The target is a single-strand binding family protein from Pseudoflavonifractor, or possibly one domain of it, with the sequence: MISMRNMNTCNYGVAIGRLVRQPKVYENRDGSHKVLYTLAVNRNFQNKEGRRDSDFVNLEAFLPAGRQVDQSVYSRLRVGELVAVHYTIRTGTYTDAGGESRFGISLLTQDVELLEGRSRTGDLPARDRETGGPRGGMEPPEDDSLPF

The starting design is a 94-residue minibinder: GIKVLSLNPNSLYLFVEDPNDPDDGKVLGIDGKTLEVWFYDLDKEKNFLITSDKKVVKEYVEEALKIFEKEKENLSDDDKEAVKILKKILKKLN

Backbone model:
Amino acid sequence: MISMRNMNTCNYGVAIGRLVRQPKVYENRDGSHKVLYTLAVNRNFQNKEGRRDSDFVNLEAFLPAGRQVDQSVYSRLRVGELVAVHYTIRTGTYTDAGGESRFGISLLTQDVELLEGRSRTGDLPARDRETGGPRGGMEPPEDDSLPF
Amino acid sequence: GIKVLSLNPNSLYLFVEDPNDPDDGKVLGIDGKTLEVWFYDLDKEKNFLITSDKKVVKEYVEEALKIFEKEKENLSDDDKEAVKILKKILKKLN
Repeated sequence: MISMRNMNTCNYGVAIGRLVRQPKVYENRDGSHKVLYTLAVNRNFQNKEGRRDSDFVNLEAFLPAGRQVDQSVYSRLRVGELVAVHYTIRTGTYTDAGGESRFGISLLTQDVELLEGRSRTGDLPARDRETGGPRGGMEPPEDDSLPF
Repeated sequence: GIKVLSLNPNSLYLFVEDPNDPDDGKVLGIDGKTLEVWFYDLDKEKNFLITSDKKVVKEYVEEALKIFEKEKENLSDDDKEAVKILKKILKKLN
């Protein structure tokens, strides 16, 4: 269970869904990394046509300099894997591809829980132990620029 | 290969693996109410209609079913539900 004492209780969200592609990892000049990934999230309601659409939720994460990407949960995630992501909403400005200053919103990952076990030899949910725990201690970068 | 990304009673999203690179692939939506196939472009964050031609939609549905049938001993509960939805859509196309 994530402790709420270490999180901004005025700015907190959870997205539960399946990974739609391998996370993209970008290295910053200081050796830290930005991770971008997307979840397909089912809606719990039907639209006017009686259809429930899915939301594709974009998330980012930050790995401080010195943290090894290949030792992170992001290197182990596979397409279709069901996760719960605890995030904060970060706002700020960024420069788009055309050089224009834009204001944006991002979902900054605080913790990732793997909700389905992976078995090496059988169908036992607890064999993949990279789920849960207090990983919400991942610190945001000093520069709060939005990802992109 | 195919992986289930999202299930709804009348539609689904699937990740269709590139045979040459399983980590690369396309996100396809199949809408059982409108009988359409959509491509979701993750970089543009936008759906693009691939087809509304029922003959072509039928081909996409049949191909997805063939892939799931090849993996019949390894189907998850979500895979089995996807097969049920695809079979319902196929009946509308016959």

The site lies on the target's strands and adjoining loops, where hydrophobic Val20, Phe56 and Val79 sit among polar Asn42, Ser54 and Asn58 and basic Arg18, Arg21, Lys24 and Arg51. The binder meets it mainly with its own strands. All structures and binding changes described here come from computer prediction, and none has been measured in the laboratory. Each candidate is made from the current lead and compared with it, beginning with the starting design.

The first candidate combines N8E, S11D and Y40L. In the binder's strands, Asn8 grazes target Asp53 and Ser54, Ser11 grazes target Arg51, and Tyr40 rests against target Phe56. The set is predicted to be severely damaging, and no reliable complex emerges. An acid beside target Asp53 and the loss of an aromatic partner for Phe56 are both plausible causes.

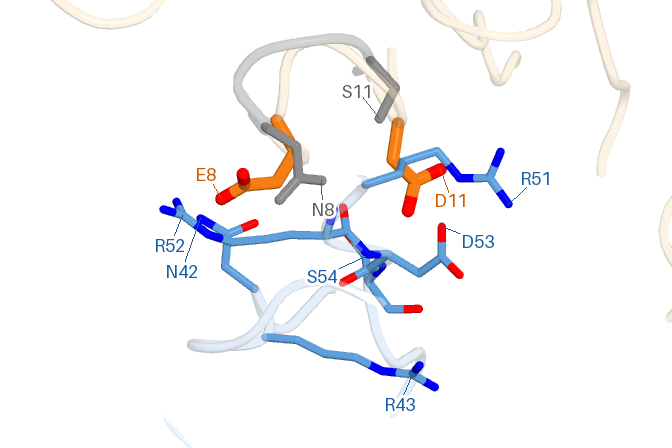
N8E and S11D near target Arg51, Asp53 and Ser54, with old side chains gray, new ones orange and target residues blue. These views use one predicted model apiece and draw its polar contacts as dashes; the text counts only contacts that most of the models share.

Pairing N8E with Y40I alters the same contacts with target Asp53, Ser54 and Phe56 while retaining binder Ser11. This too is predicted to be very damaging, with no dependable binding arrangement. The harm therefore does not require S11D, but the effects at positions 8 and 40 remain entangled.

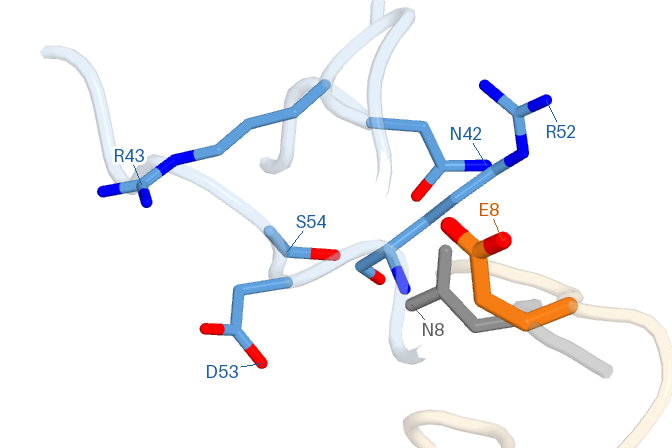
N8E near target Asn42, Asp53 and Ser54.

D23Q replaces a loop aspartate in marginal contact with target Gln22. The substitution is predicted to be advantageous and gives a new lead. Gln23 lies against target Gln22, Arg78 and Val79 and hydrogen-bonds to the Val79 backbone. Its extra length, and an amide able to donate hydrogen bonds, probably let it engage a loop that aspartate could not.

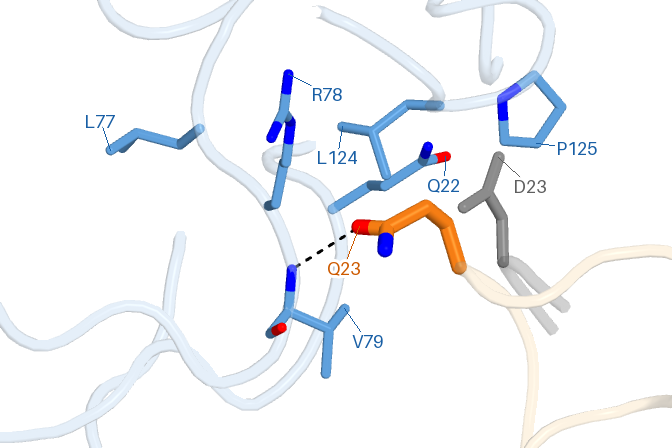
D23Q beside target Gln22, Arg78 and Val79.

Three strand substitutions follow: L7V, K26I and N47D. Binder Leu7 makes a backbone hydrogen bond to target Asn42, Lys26 has no persistent partner, and Asn47 brushes target Arg52. Together they are predicted to be advantageous, and all are carried forward. The binder repositions, Asp47 forms salt bridges with target Arg51 and Arg52, and binder Asn8 gains a hydrogen bond to target Ser54. Val7 only skims Asn42, and Ile26 stays unengaged. Charge pairing is an attractive explanation, although its contribution is not isolated.

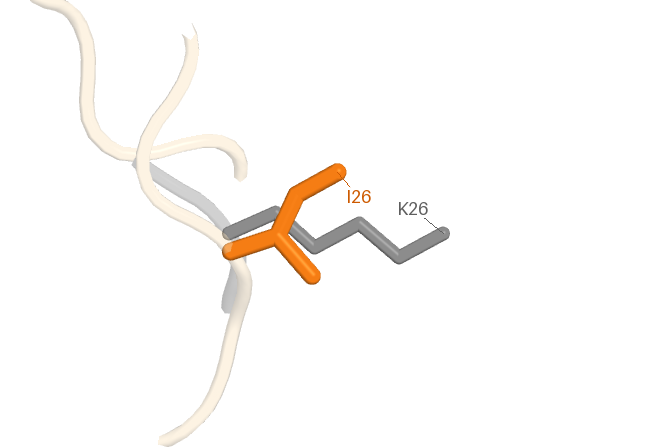
K26I, with no target residue near enough to be drawn.

L5V shortens the first-strand leucine that sits against target Val20. The prediction is that this is damaging. Val5 still meets Val20 and also touches target Ala40, so the contacts alone do not explain the loss; leucine may simply fill the space better.

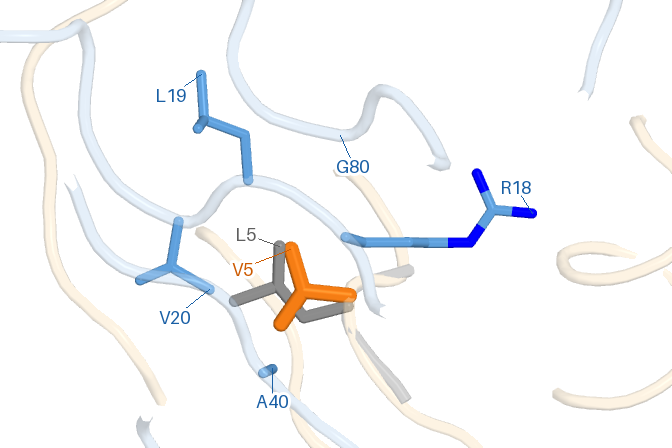
L5V among target Leu19, Val20 and Ala40.

The next candidate joins W38Y, at a strand tryptophan lying against target Arg51, with D78S, at a helix aspartate salt-bridged to target Arg18. The pair is predicted to be tolerated, with essentially no change, and is not adopted. Tyr38 preserves the Arg51 contact, whereas Ser78 hardly reaches Arg18. Another aromatic ring apparently serves at 38, and the salt bridge seems dispensable in this combination.

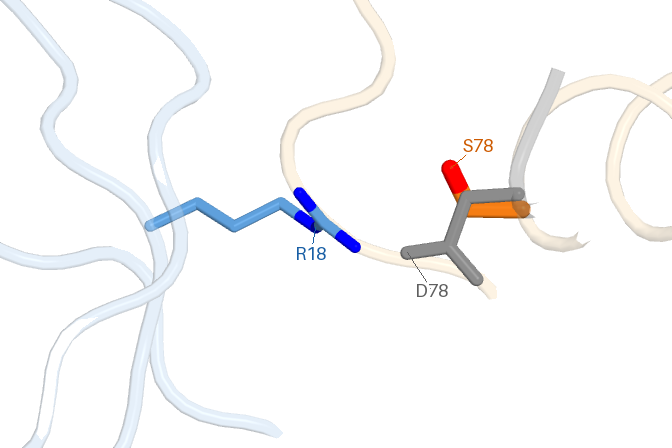
D78S opposite target Arg18.

V27Y enlarges a third-strand valine in contact with target Phe56. It is predicted to be damaging. Tyr27 instead lies against target Val20 and hydrogen-bonds to its backbone, while binder Asp43 loses its salt bridge to target Lys24. The bulky ring may gain its contacts by disturbing more valuable ones nearby.

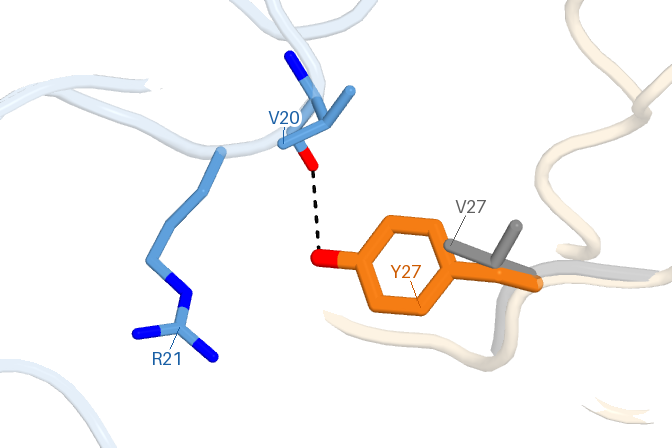
V27Y near target Val20 and Arg21.

L5Q, Y13V and V27E together alter the binder leucine facing target Val20, the tyrosine spanning target Arg52, Ser54 and Phe56, and the valine beside Phe56. Here the predicted effect is severely damaging, and the binder cannot be placed with confidence. Making the hydrophobic face smaller and more polar probably undermines it, though no single substitution can be blamed.

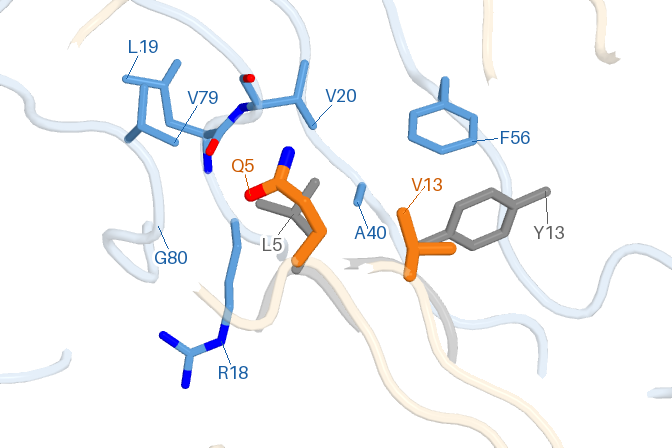
Y13V and L5Q near target Val20, Ala40 and Phe56.

Binder Ser6, a first-strand residue hydrogen-bonded to target Ser54, is exchanged in S6Y. This substitution is predicted to be damaging. Tyr6 leans on target Asn42, but Ser54 loses its bonds to binder positions 6 and 8 and its contact with binder Tyr13. The ring is likely too large for this close polar network.

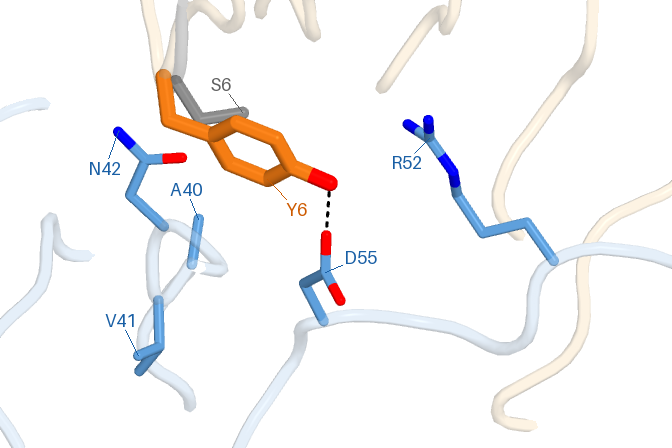
S6Y near target Ala40, Asn42 and Arg52.

G29N and I85V change a third-strand glycine and a second-helix isoleucine, neither of which consistently touches the target. The combination is predicted to be advantageous and becomes the current lead. Asn29 hydrogen-bonds to target Arg51, and binder Asn8 gains a bond to target Asp53, although binder Val27 leaves target Phe56. The added polar contacts are a likely source of the gain, but Val85, still away from the target, could contribute indirectly.

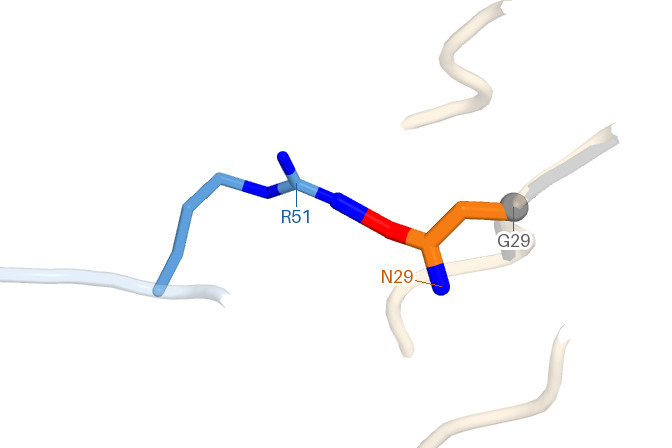
G29N beside target Arg51.

Another candidate carries L5E, D43P and E59K. Binder Leu5 contacts target Val20, the loop residue Asp43 forms salt bridges with target Arg21 and Lys24, and Glu59 in the first helix touches Leu146 in the target's C-terminal tail. These changes are predicted to be heavily damaging, leaving no credible complex. Placing a charge against Val20 and removing the acid from a basic patch could each be responsible, and the charge reversal at 59 cannot be judged separately.

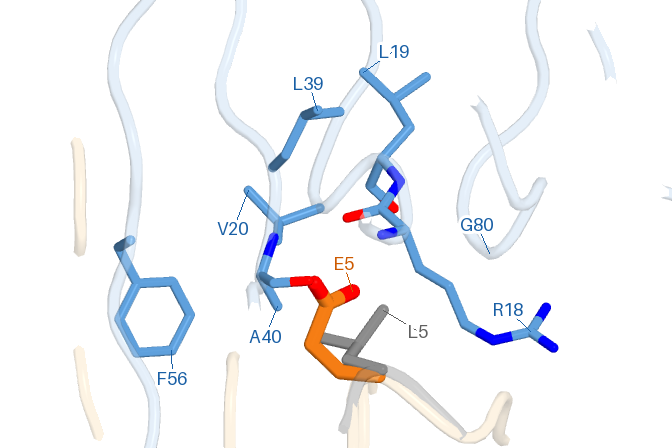
L5E among target Val20, Ala40 and Phe56.

D43F on its own replaces the aspartate paired with target Arg21 and Lys24. A severely damaging effect is predicted, again without a trustworthy structure. Phenylalanine, like proline, cannot form those salt bridges, which suggests that the binder depends on negative charge here.

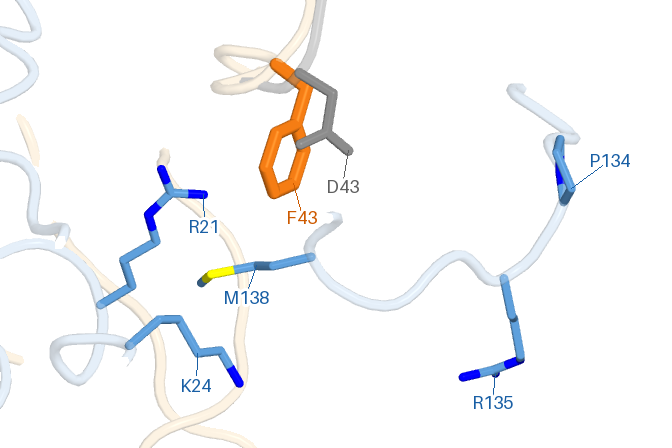
D43F facing target Arg21 and Lys24.

E45I removes the fifth-strand glutamate that hydrogen-bonds to target Asn58. It is predicted to be strongly damaging, and no binding mode is established. Isoleucine has no polar side-chain atoms, so it probably leaves the Asn58 amide without its partner.

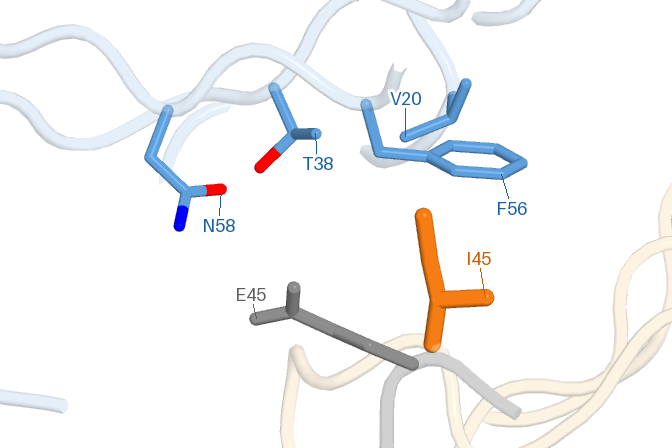
E45I near target Phe56 and Asn58.

Y13A is combined with the first-helix substitutions V56E and Y60I. Binder Tyr13 covers target Arg52, Ser54 and Phe56, and binder Val56 touches target Asp144. Binder Tyr60 hydrogen-bonds to the backbone of target Ser145 and lies along Leu146, Pro147 and Phe148. The outcome is predicted to be very damaging. The binder moves, Ala13 scarcely meets Phe56, and Glu56 and Ile60 disengage. Binder Val27 regains Phe56, but Val7 and Asn8 lose their hydrogen bonds to target Asn42, Asp53 and Ser54. Removing both tyrosines plausibly loosens the hold on the strands and the tail at once.

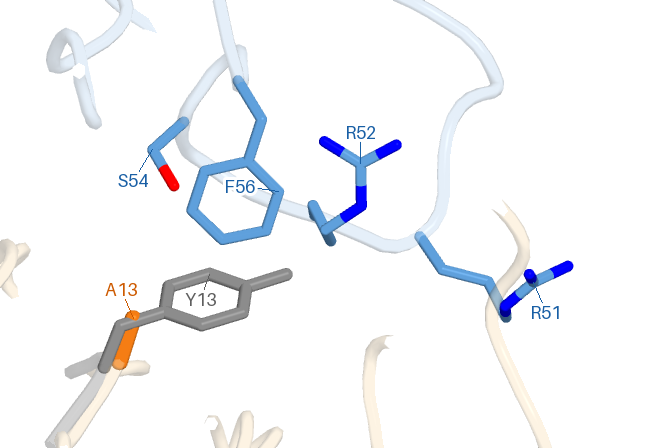
Y13A near target Arg52, Ser54 and Phe56.

I67S changes a first-helix isoleucine resting against the target's terminal Phe148. The substitution is predicted to be tolerated, making no appreciable difference, and the lead is retained. Ser67 has no lasting target contact and the binder settles differently, which suggests that this particular tail contact contributes little.

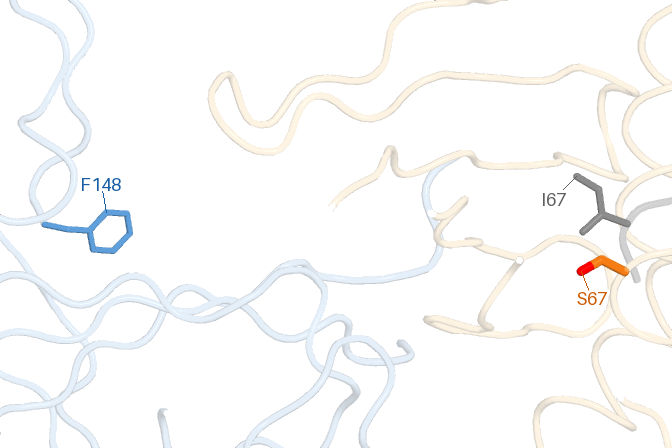
I67S near target Phe148.

D24Y and T51V affect a loop aspartate lying against target Arg135 and a fifth-strand threonine at the edge of target Asp144. Jointly they are predicted to be severely damaging, with no convincing placement of the binder. Losing an acid next to an arginine may matter, but such modest contacts do not readily explain so large an effect.

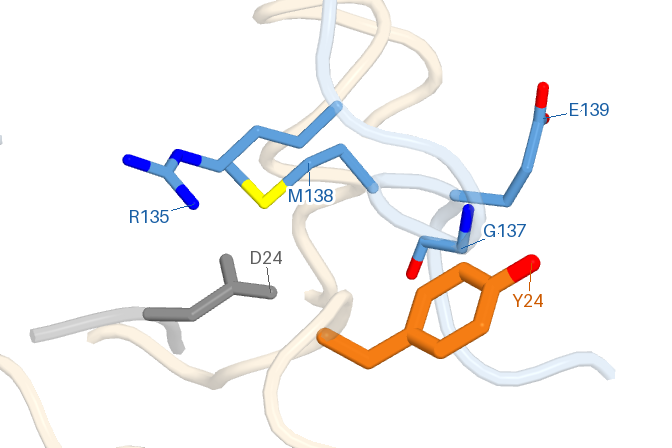
D24Y near target Arg135, Met138 and Glu139.

K3F, V4Y and D21Y introduce aromatic rings into the first strand and a loop. Binder Lys3 grazes target Val79 and Gly80, Val4 grazes target Arg18 and Gly80, and Asp21 has no regular partner. This candidate is predicted to be markedly damaging. Phe3 and Tyr21 add no contact, while Tyr4 settles against Arg18. Binder Ile2 and Val27 pick up target Phe148 and Phe56, respectively, but binder Ser6 loses its bond to target Asn42. Binder Asp78 loses packing with Arg18 and approaches the like-charged target Glu116. The added bulk may be disrupting the fit of the first strand.

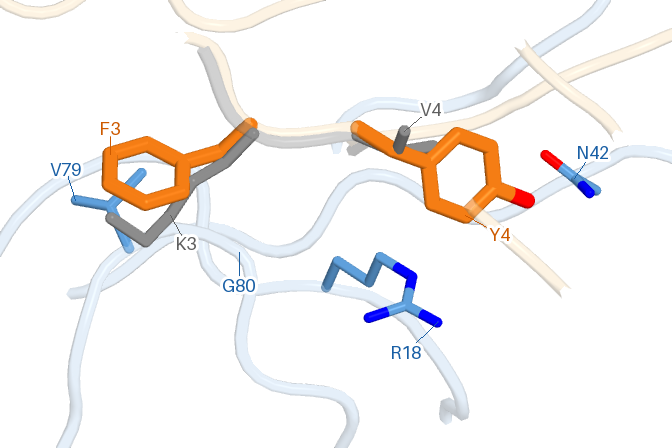
V4Y and K3F near target Arg18, Val79 and Gly80.

The best design overall carries L7V, D23Q, K26I, G29N, N47D and I85V. It has a confidently modelled interface and is predicted to bind far better than the starting design. Its sequence is: GIKVLSVNPNSLYLFVEDPNDPQDGIVLNIDGKTLEVWFYDLDKEKDFLITSDKKVVKEYVEEALKIFEKEKENLSDDDKEAVKVLKKILKKLN

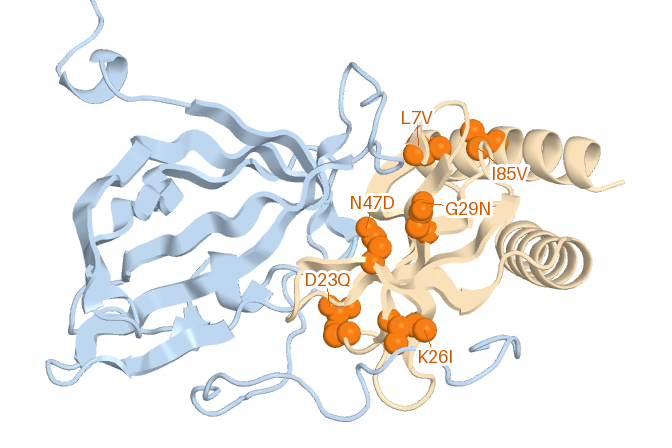
The final complex, with the target pale blue, the binder pale orange and side chains that differ from the start as orange spheres.

For this target, the predictions favor a closely fitted hydrophobic patch surrounded by matched polar groups. Single substitutions give the clearest guidance: an acid at binder position 43 for target Arg21 and Lys24, glutamate at 45 for Asn58, and glutamine at 23 for the Val79 backbone. They also support leucine at 5 against target Val20, a small hydrogen-bonding residue at 6 beside Ser54, and a compact residue at 27.

Combined substitutions suggest, less firmly, aspartate at binder position 47 and asparagine at 29 for the target's Arg51 and Arg52 region, and a neutral amide at 8 beside its Asp53. They likewise favor keeping tyrosines at 13 and 40 against target Phe56, and at 60 along the tail. Binder positions 38, 67 and 78 appear more permissive. The changes to avoid are hydrophobic replacements at 43 or 45, bulky rings at 6 or 27, a shorter side chain at 5, and probably any polar or charged residue against target Val20.